# Tuning an antibody Fv against TusC

The target is sulfurtransferase complex subunit TusC from *Spartinivicinus*.

Target sequence: MKSLCIVSQQSPYASPRAKEALDAALVAATFDIPTTLVLLGDGVFQAIKTQAGEKIQQKNLGKQLAVLPMYDIEVLYVSEQDLSCRGLKPEQLMDNVQVLPGEQISELIRQQDMVISL

Starting Fv, numbered sequentially along each chain: VH: EVQLVESGGGLVQPGGSLRLSCAASGFTLSKYLMNWVRQAPGKGLEWVSYILKGGGSTYYADSVKGRFTISRDNAKNSLYLQMNSLRAEDTAVYYCARLVIPIPLLPELGSESYWGQGTLVTVSS VL: DIVMTQSPLSLPVTPGEPASISCRSSQSLAEFYGYYLLDWYLQKPGQSPQLLIYLASNRASGVPDRFSGSGSGTDFTLKISRVEAEDVGVYYCMQSEELFTFGQGTRLEIK

Backbone model:
């Protein structure tokens, strides 16, 4: 079975792209395609823990990302550099996130048969 | 025909251990998230644990975390529950179950649930 | 943790009469592609549980149309339009948004 990597690069606040990347990952899971989801650029904001007082749209995306392990997408990979450039720390992220340096992100993506960037 | 058959229940003393088995037929067990659910005599249903498909990560109710271990053997198409440090409150019928998991984007199509007949575990001096 | 609270816990019903069972969650359940992750099960005497309603409102295969589910957010309802003798048992709601949690059960009996 060919593997798929989805690279999600948009803030959850800026456009529907974050939700579209999630939808693509879930569609791939429906067809039993091995799927990896990587958050780069402003996409790293998708991985922040949801908290009381956040907008309903933000809470729903966070809850849907947290459900991904049930569909065998157990880990969200996040760029270390993109976090630090935005003043974010790993402690602020959801439990199912793994922070990787850029070299390891590049190797992870290179190992995939197909890559979709959104 | 999908079937789930539990075995391994019995009488055990507090602090003891017991291993439950669930043999699946009619489907490939490793393709589904699988559950253990228990029911104490005269009481309601309590979710115990699930294991993600393909032998993935495991999740537990707080009441059993650290004492119980769910696992699967894909070659035998079987699910297991290793129960250690058993307590009187663990006395229950234990069910192996495949519960509803929504199909993304078309969740109304994922409508199947299967349960075994259960196996009784009694924890008593 | 999401706690599911059912009412009533005991429901005696005259055959042919309607029945209604309430299930309330301790947290508002979020929509998942237009549906809520809330299922209903029936456990008939001496049997394993069986699925009645999935995603709050969809009848499982083989379930008679006298059973219906509805609700949103924190409040969900199972209705039986005309209770029959075969409907005797314990009804459970279950949420699957955050792990799985069952309600306490509602015992339906013919009076």

All structures and binding outcomes here are computed, not measured.

## Heavy CDR3 and target Tyr71

The first design, bearing heavy P104D, is predicted to engage the target less tightly than the starting sequence. Heavy Pro104 rests against target Leu26 and Tyr71, whereas aspartate only grazes Thr30 and Tyr71. Heavy Pro102 also loses its backbone hydrogen bond to Tyr71. A charge probably suits this largely nonpolar patch poorly.

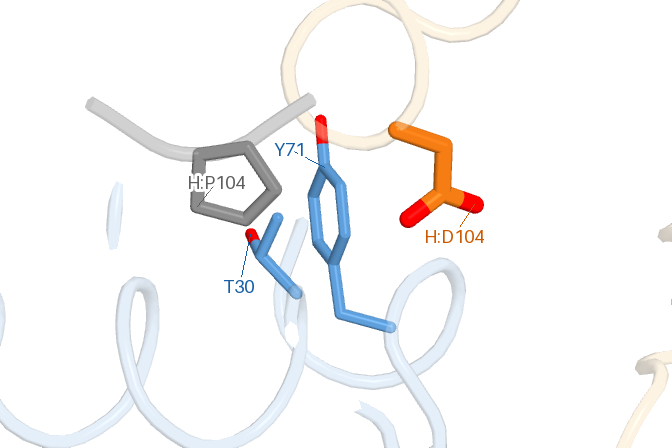
Heavy P104D near target Thr30 and Tyr71, with the old binder overlaid on the new pose (old side chain gray, new orange, target blue). Here and below, any dashes link polar atoms that lie close in one sampled model; the description keeps to bonds found in a majority of the models.

The model estimates that heavy Y50S+I101V+P102I diminishes binding. Ser50 loses tyrosine's faint contact with target Met70, and the shorter Val101 gives up isoleucine's packing against Met70 and Tyr71. Ile102 adds packing on Tyr71, apparently too little to compensate, though the three effects cannot be separated.

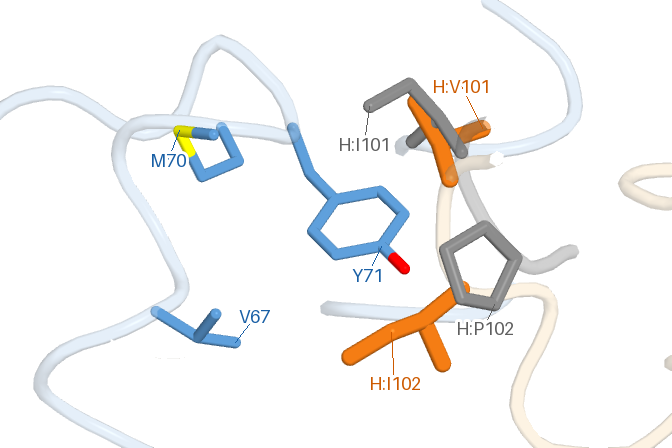
Heavy I101V+P102I beside target Val67, Met70 and Tyr71.

## Heavy CDR2 and the acidic loops

For predicted binding, heavy L52N is beneficial, and this design becomes the parent sequence. Leucine merely leans on target Pro69 and Glu74. Asparagine hydrogen bonds to Glu74 and the Pro69 backbone while packing against Asp72. Heavy Ser57 loses its own bond to Glu74, but heavy Tyr50 and Tyr59 settle against Met70 and Pro69, respectively. An amide seems a better match for this polar edge than a hydrocarbon.

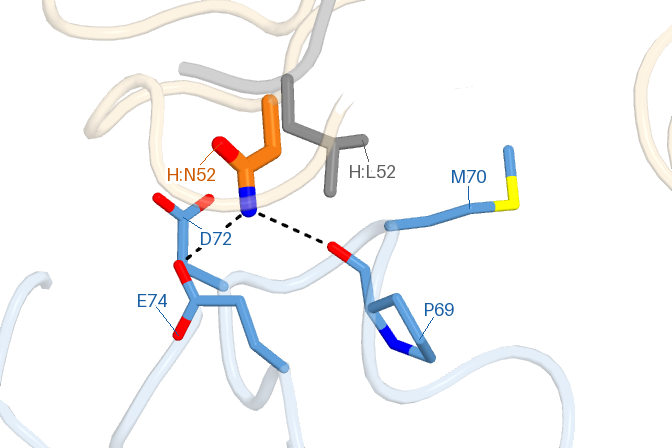
Heavy L52N among target Pro69, Met70, Asp72 and Glu74.

Following heavy K53Y, the modelled complex shows severely impaired binding. Lysine forms a salt bridge with target Asp32 and contacts Asp72. Tyrosine keeps a hydrogen bond to the target's Ala29 backbone and reaches Tyr71, but abandons both aspartates. Removing a positive charge from between these acids is the likely cost.

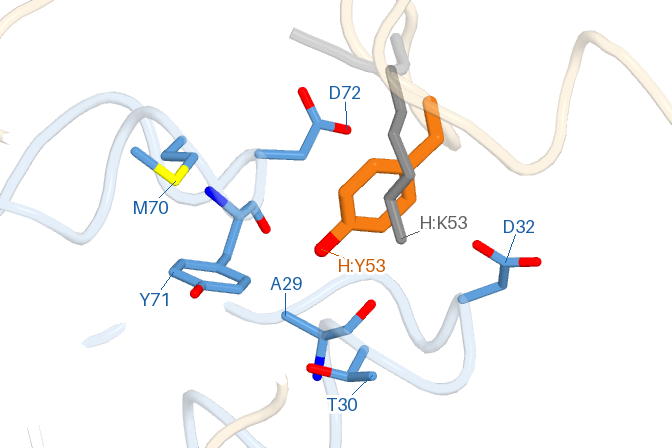
Heavy K53Y with target Ala29, Asp32, Tyr71 and Asp72.

## Around target Met70 and Tyr71

With heavy I101L applied, binding is expected to be enhanced, and the mutation joins L52N in the parent sequence. Both isomers pack against target Met70 and Tyr71, so the contacts do not explain the gain. Leucine branches farther from the backbone and may simply fit more comfortably.

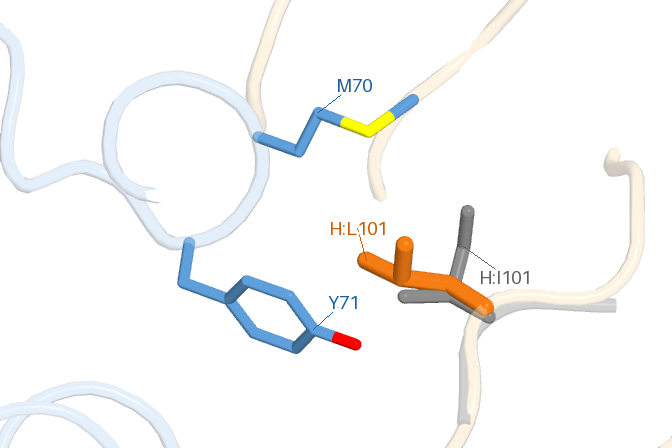
Heavy I101L against target Met70 and Tyr71.

The design bearing heavy P102K is predicted to engage the target far less tightly than the parent sequence. Proline's backbone hydrogen bond to target Tyr71 gives way to a glancing contact, and heavy Pro104 lifts off target Leu26 and Thr30. A long, charged residue here may disturb the loop's shape.

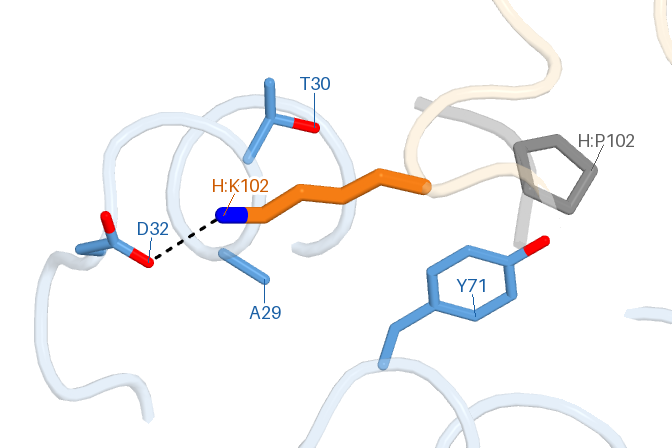
Heavy P102K near target Ala29, Thr30, Asp32 and Tyr71, with the old binder overlaid on the new pose.

The model estimates that heavy G56S+L101I+P102A weakens binding. Ala102 preserves the backbone bond to target Tyr71, so that bond does not require proline, and Ile101 still meets Met70 and Tyr71. Ser56 loses glycine's slight contact with target Glu74, while heavy Asn52 releases Pro69 and Asp72. Those losses and the return to isoleucine could each contribute.

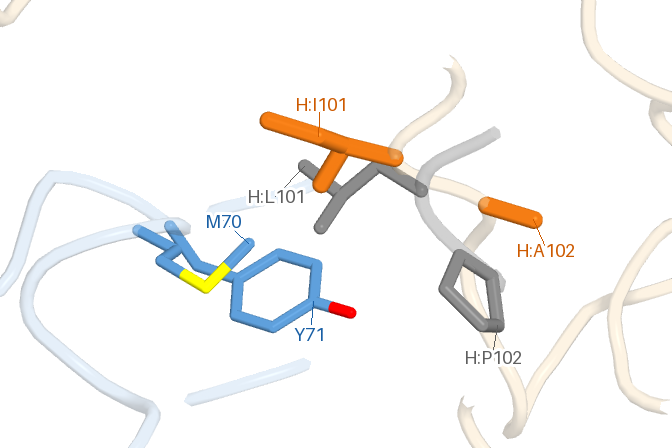
Heavy L101I+P102A beside target Met70 and Tyr71.

Heavy L29F+L101I with light E31D is roughly neutral for predicted binding and is not kept. Heavy position 29 makes no lasting contact either way, Ile101 leaves target Met70 and Tyr71, and light Asp31 loses glutamate's brush with target Asn60 and Gln64. The pose shifts, bringing heavy Pro102, Ile103 and Leu106 onto target Met70, Thr30 and Phe31, respectively, which may offset the losses.

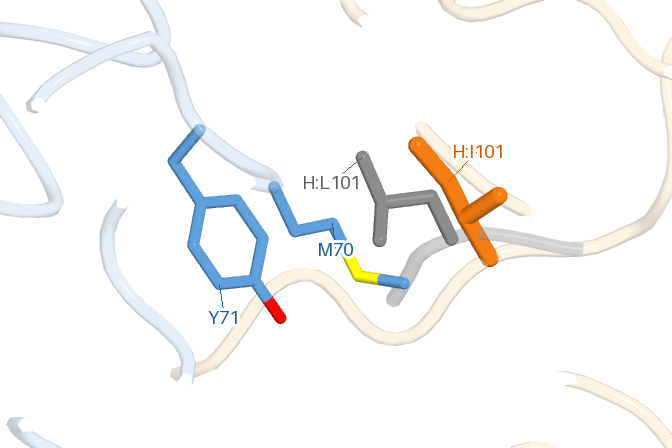
Heavy L101I with target Met70 and Tyr71.

## Light CDR1

Following light S28Y, the modelled complex shows essentially unchanged binding, so serine stays. Serine skims target Lys63, while tyrosine makes a backbone hydrogen bond to it. Such a bond needs no aromatic ring, which may be why the larger side chain adds little.

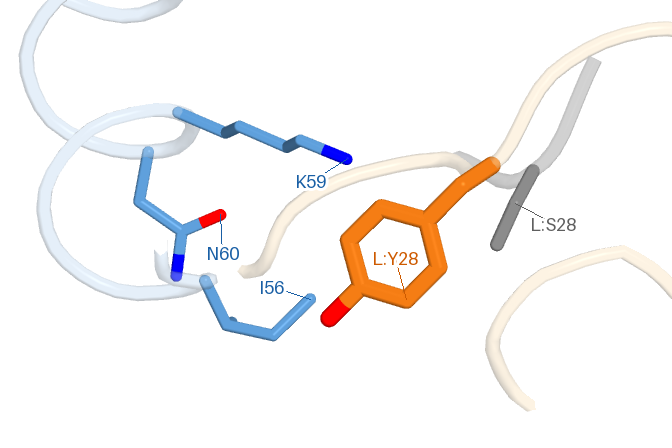
Light S28Y near target Ile56, Lys59 and Asn60.

## The heavy chain on the target's helices

With heavy P104E applied, binding is expected to be reduced. Proline covers target Leu26, Thr30 and Tyr71, but glutamate finds no stable partner, and heavy Leu101 slips off Met70. Both acids fare worse than proline here, suggesting that the patch prefers a compact, nonpolar residue.

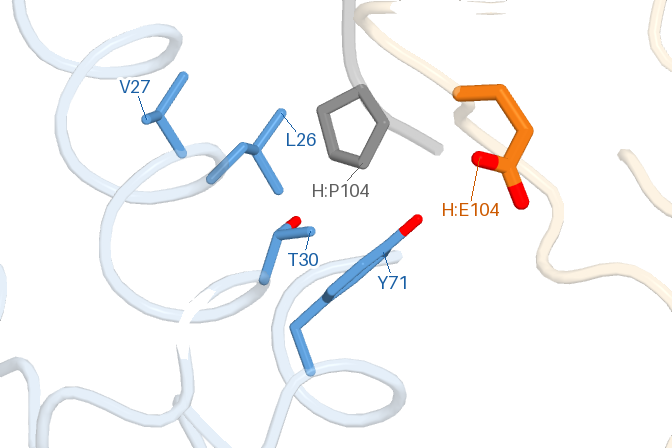
Heavy P104E near target Leu26, Val27, Thr30 and Tyr71.

The design bearing heavy L33I is predicted to hold the target less tightly than the parent sequence. Either side chain sits against target Met70, so the contacts offer no explanation. As at heavy position 101, branching next to the backbone may fit less well.

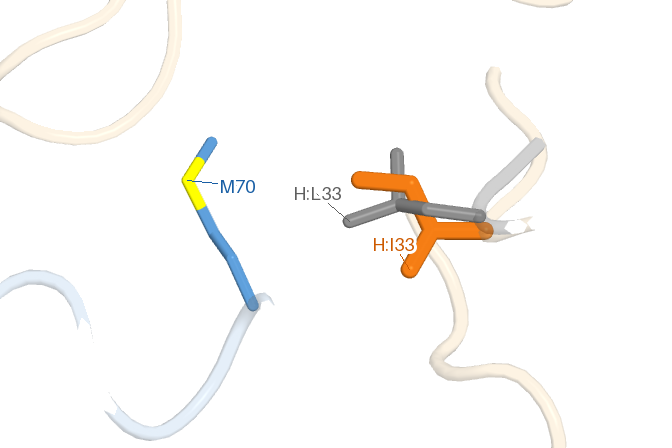
Heavy L33I against target Met70.

## Heavy CDR2 beside target Asp72 and Glu74

The model estimates that heavy G56E diminishes binding. Glycine lies just within reach of target Glu74, whereas glutamate makes no sustained contact. Heavy Asn52 loses its hold on Pro69 and Asp72, and heavy Gly54 its backbone bond to Asp72. Charge repulsion is plausible, although the earlier design containing Ser56 disturbs Asn52 similarly without adding a charge.

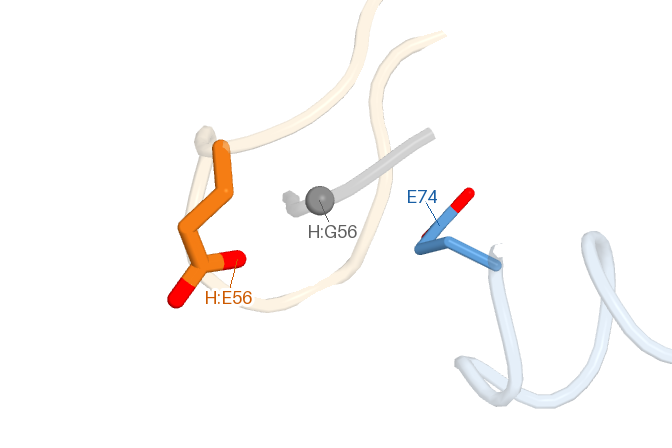
Heavy G56E near target Glu74.

For predicted binding, heavy S57T+L101I+L106F is detrimental. Thr57 turns serine's marginal contact with target Glu74 into packing and a hydrogen bond, but heavy Asn52 loses its bond to the Pro69 backbone. Ile101 retains Met70 and Tyr71, and position 106 stays clear of the target. Undoing I101L may account for part of the decline.

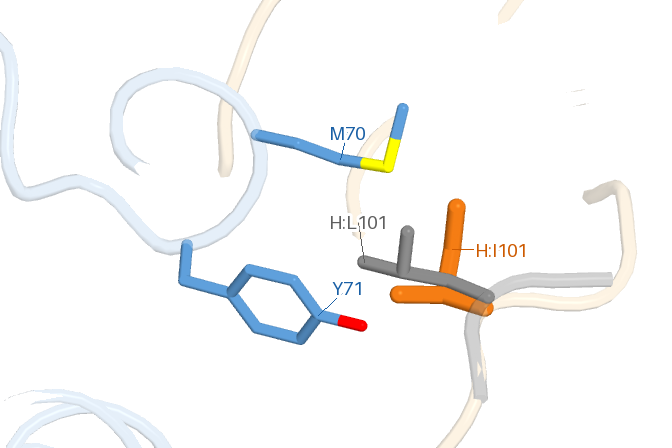
Heavy L101I beside target Met70 and Tyr71.

Following heavy G56R+S57G+Y59F, the modelled complex shows improved binding, and all three mutations enter the parent sequence. Where glycine hardly reaches target Glu74, Arg56 lies against it and forms a salt bridge. Gly57 only brushes Glu74, and Phe59 preserves tyrosine's packing on Pro69. Charge pairing is an appealing explanation, given the result with Glu56, but no design tests arginine alone.

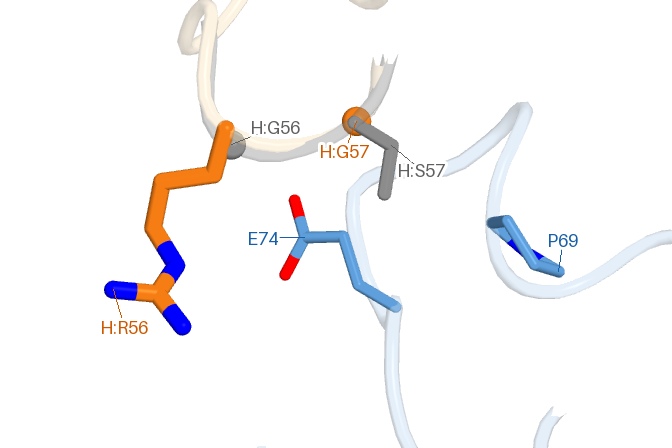
Heavy G56R+S57G with target Pro69 and Glu74.

With heavy G55S applied, binding is expected to be roughly maintained, and the mutation is not carried forward. Glycine's fleeting contact with target Asp72 disappears, as does the packing of heavy Lys53 on that residue. Neither seems essential.

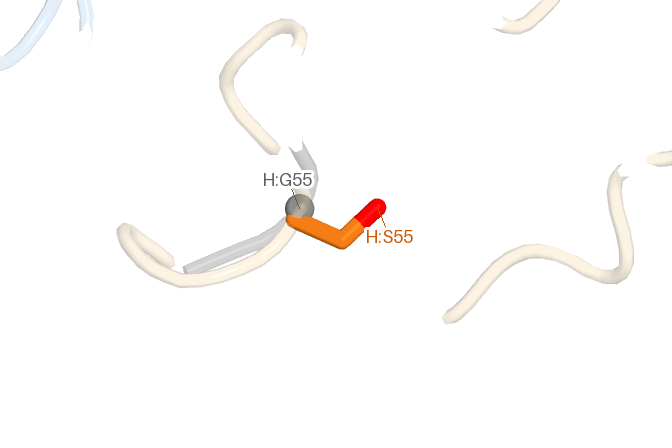
Heavy G55S, with no target residue close enough to draw.

## The assembled interface

The best design carries heavy L52N+G56R+S57G+Y59F+I101L. It is predicted to bind far better than the starting Fv, and its interface is modelled with confidence.

Final sequence: VH: EVQLVESGGGLVQPGGSLRLSCAASGFTLSKYLMNWVRQAPGKGLEWVSYINKGGRGTFYADSVKGRFTISRDNAKNSLYLQMNSLRAEDTAVYYCARLVLPIPLLPELGSESYWGQGTLVTVSS VL: DIVMTQSPLSLPVTPGEPASISCRSSQSLAEFYGYYLLDWYLQKPGQSPQLLIYLASNRASGVPDRFSGSGSGTDFTLKISRVEAEDVGVYYCMQSEELFTFGQGTRLEIK

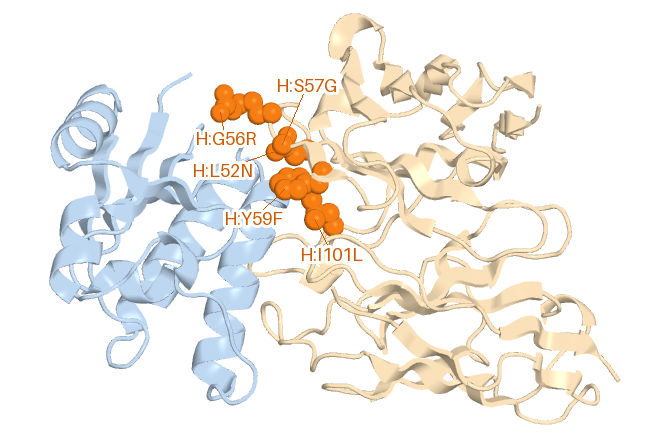
The final complex, with the target pale blue, the binder pale orange and the mutated side chains as orange spheres.

## What TusC wants from a binder

The predictions favor a nonpolar center. Heavy Leu33, Tyr50 and Leu101, with light Phe32 and Phe100, cover target Met70 and Tyr71, and leucine is preferred to isoleucine at both 33 and 101. Heavy Pro102 offers Tyr71 a backbone hydrogen bond, while heavy Pro104 and Leu105 extend the packing across target Leu26, Val27 and Thr30.

Along the acidic loops, they favor hydrogen bond donors and positive charge: heavy Asn52 for target Glu74 and the Pro69 backbone, heavy Lys53 for Asp32 and Asp72, and probably heavy Arg56 for Glu74. Light Tyr33 and Glu97 add polar contacts with target Asp23 and Lys63, respectively, though neither position is varied.

The predictions argue against acids at heavy positions 56 and 104, and most strongly against putting lysine at heavy 102 or trading heavy Lys53 for tyrosine.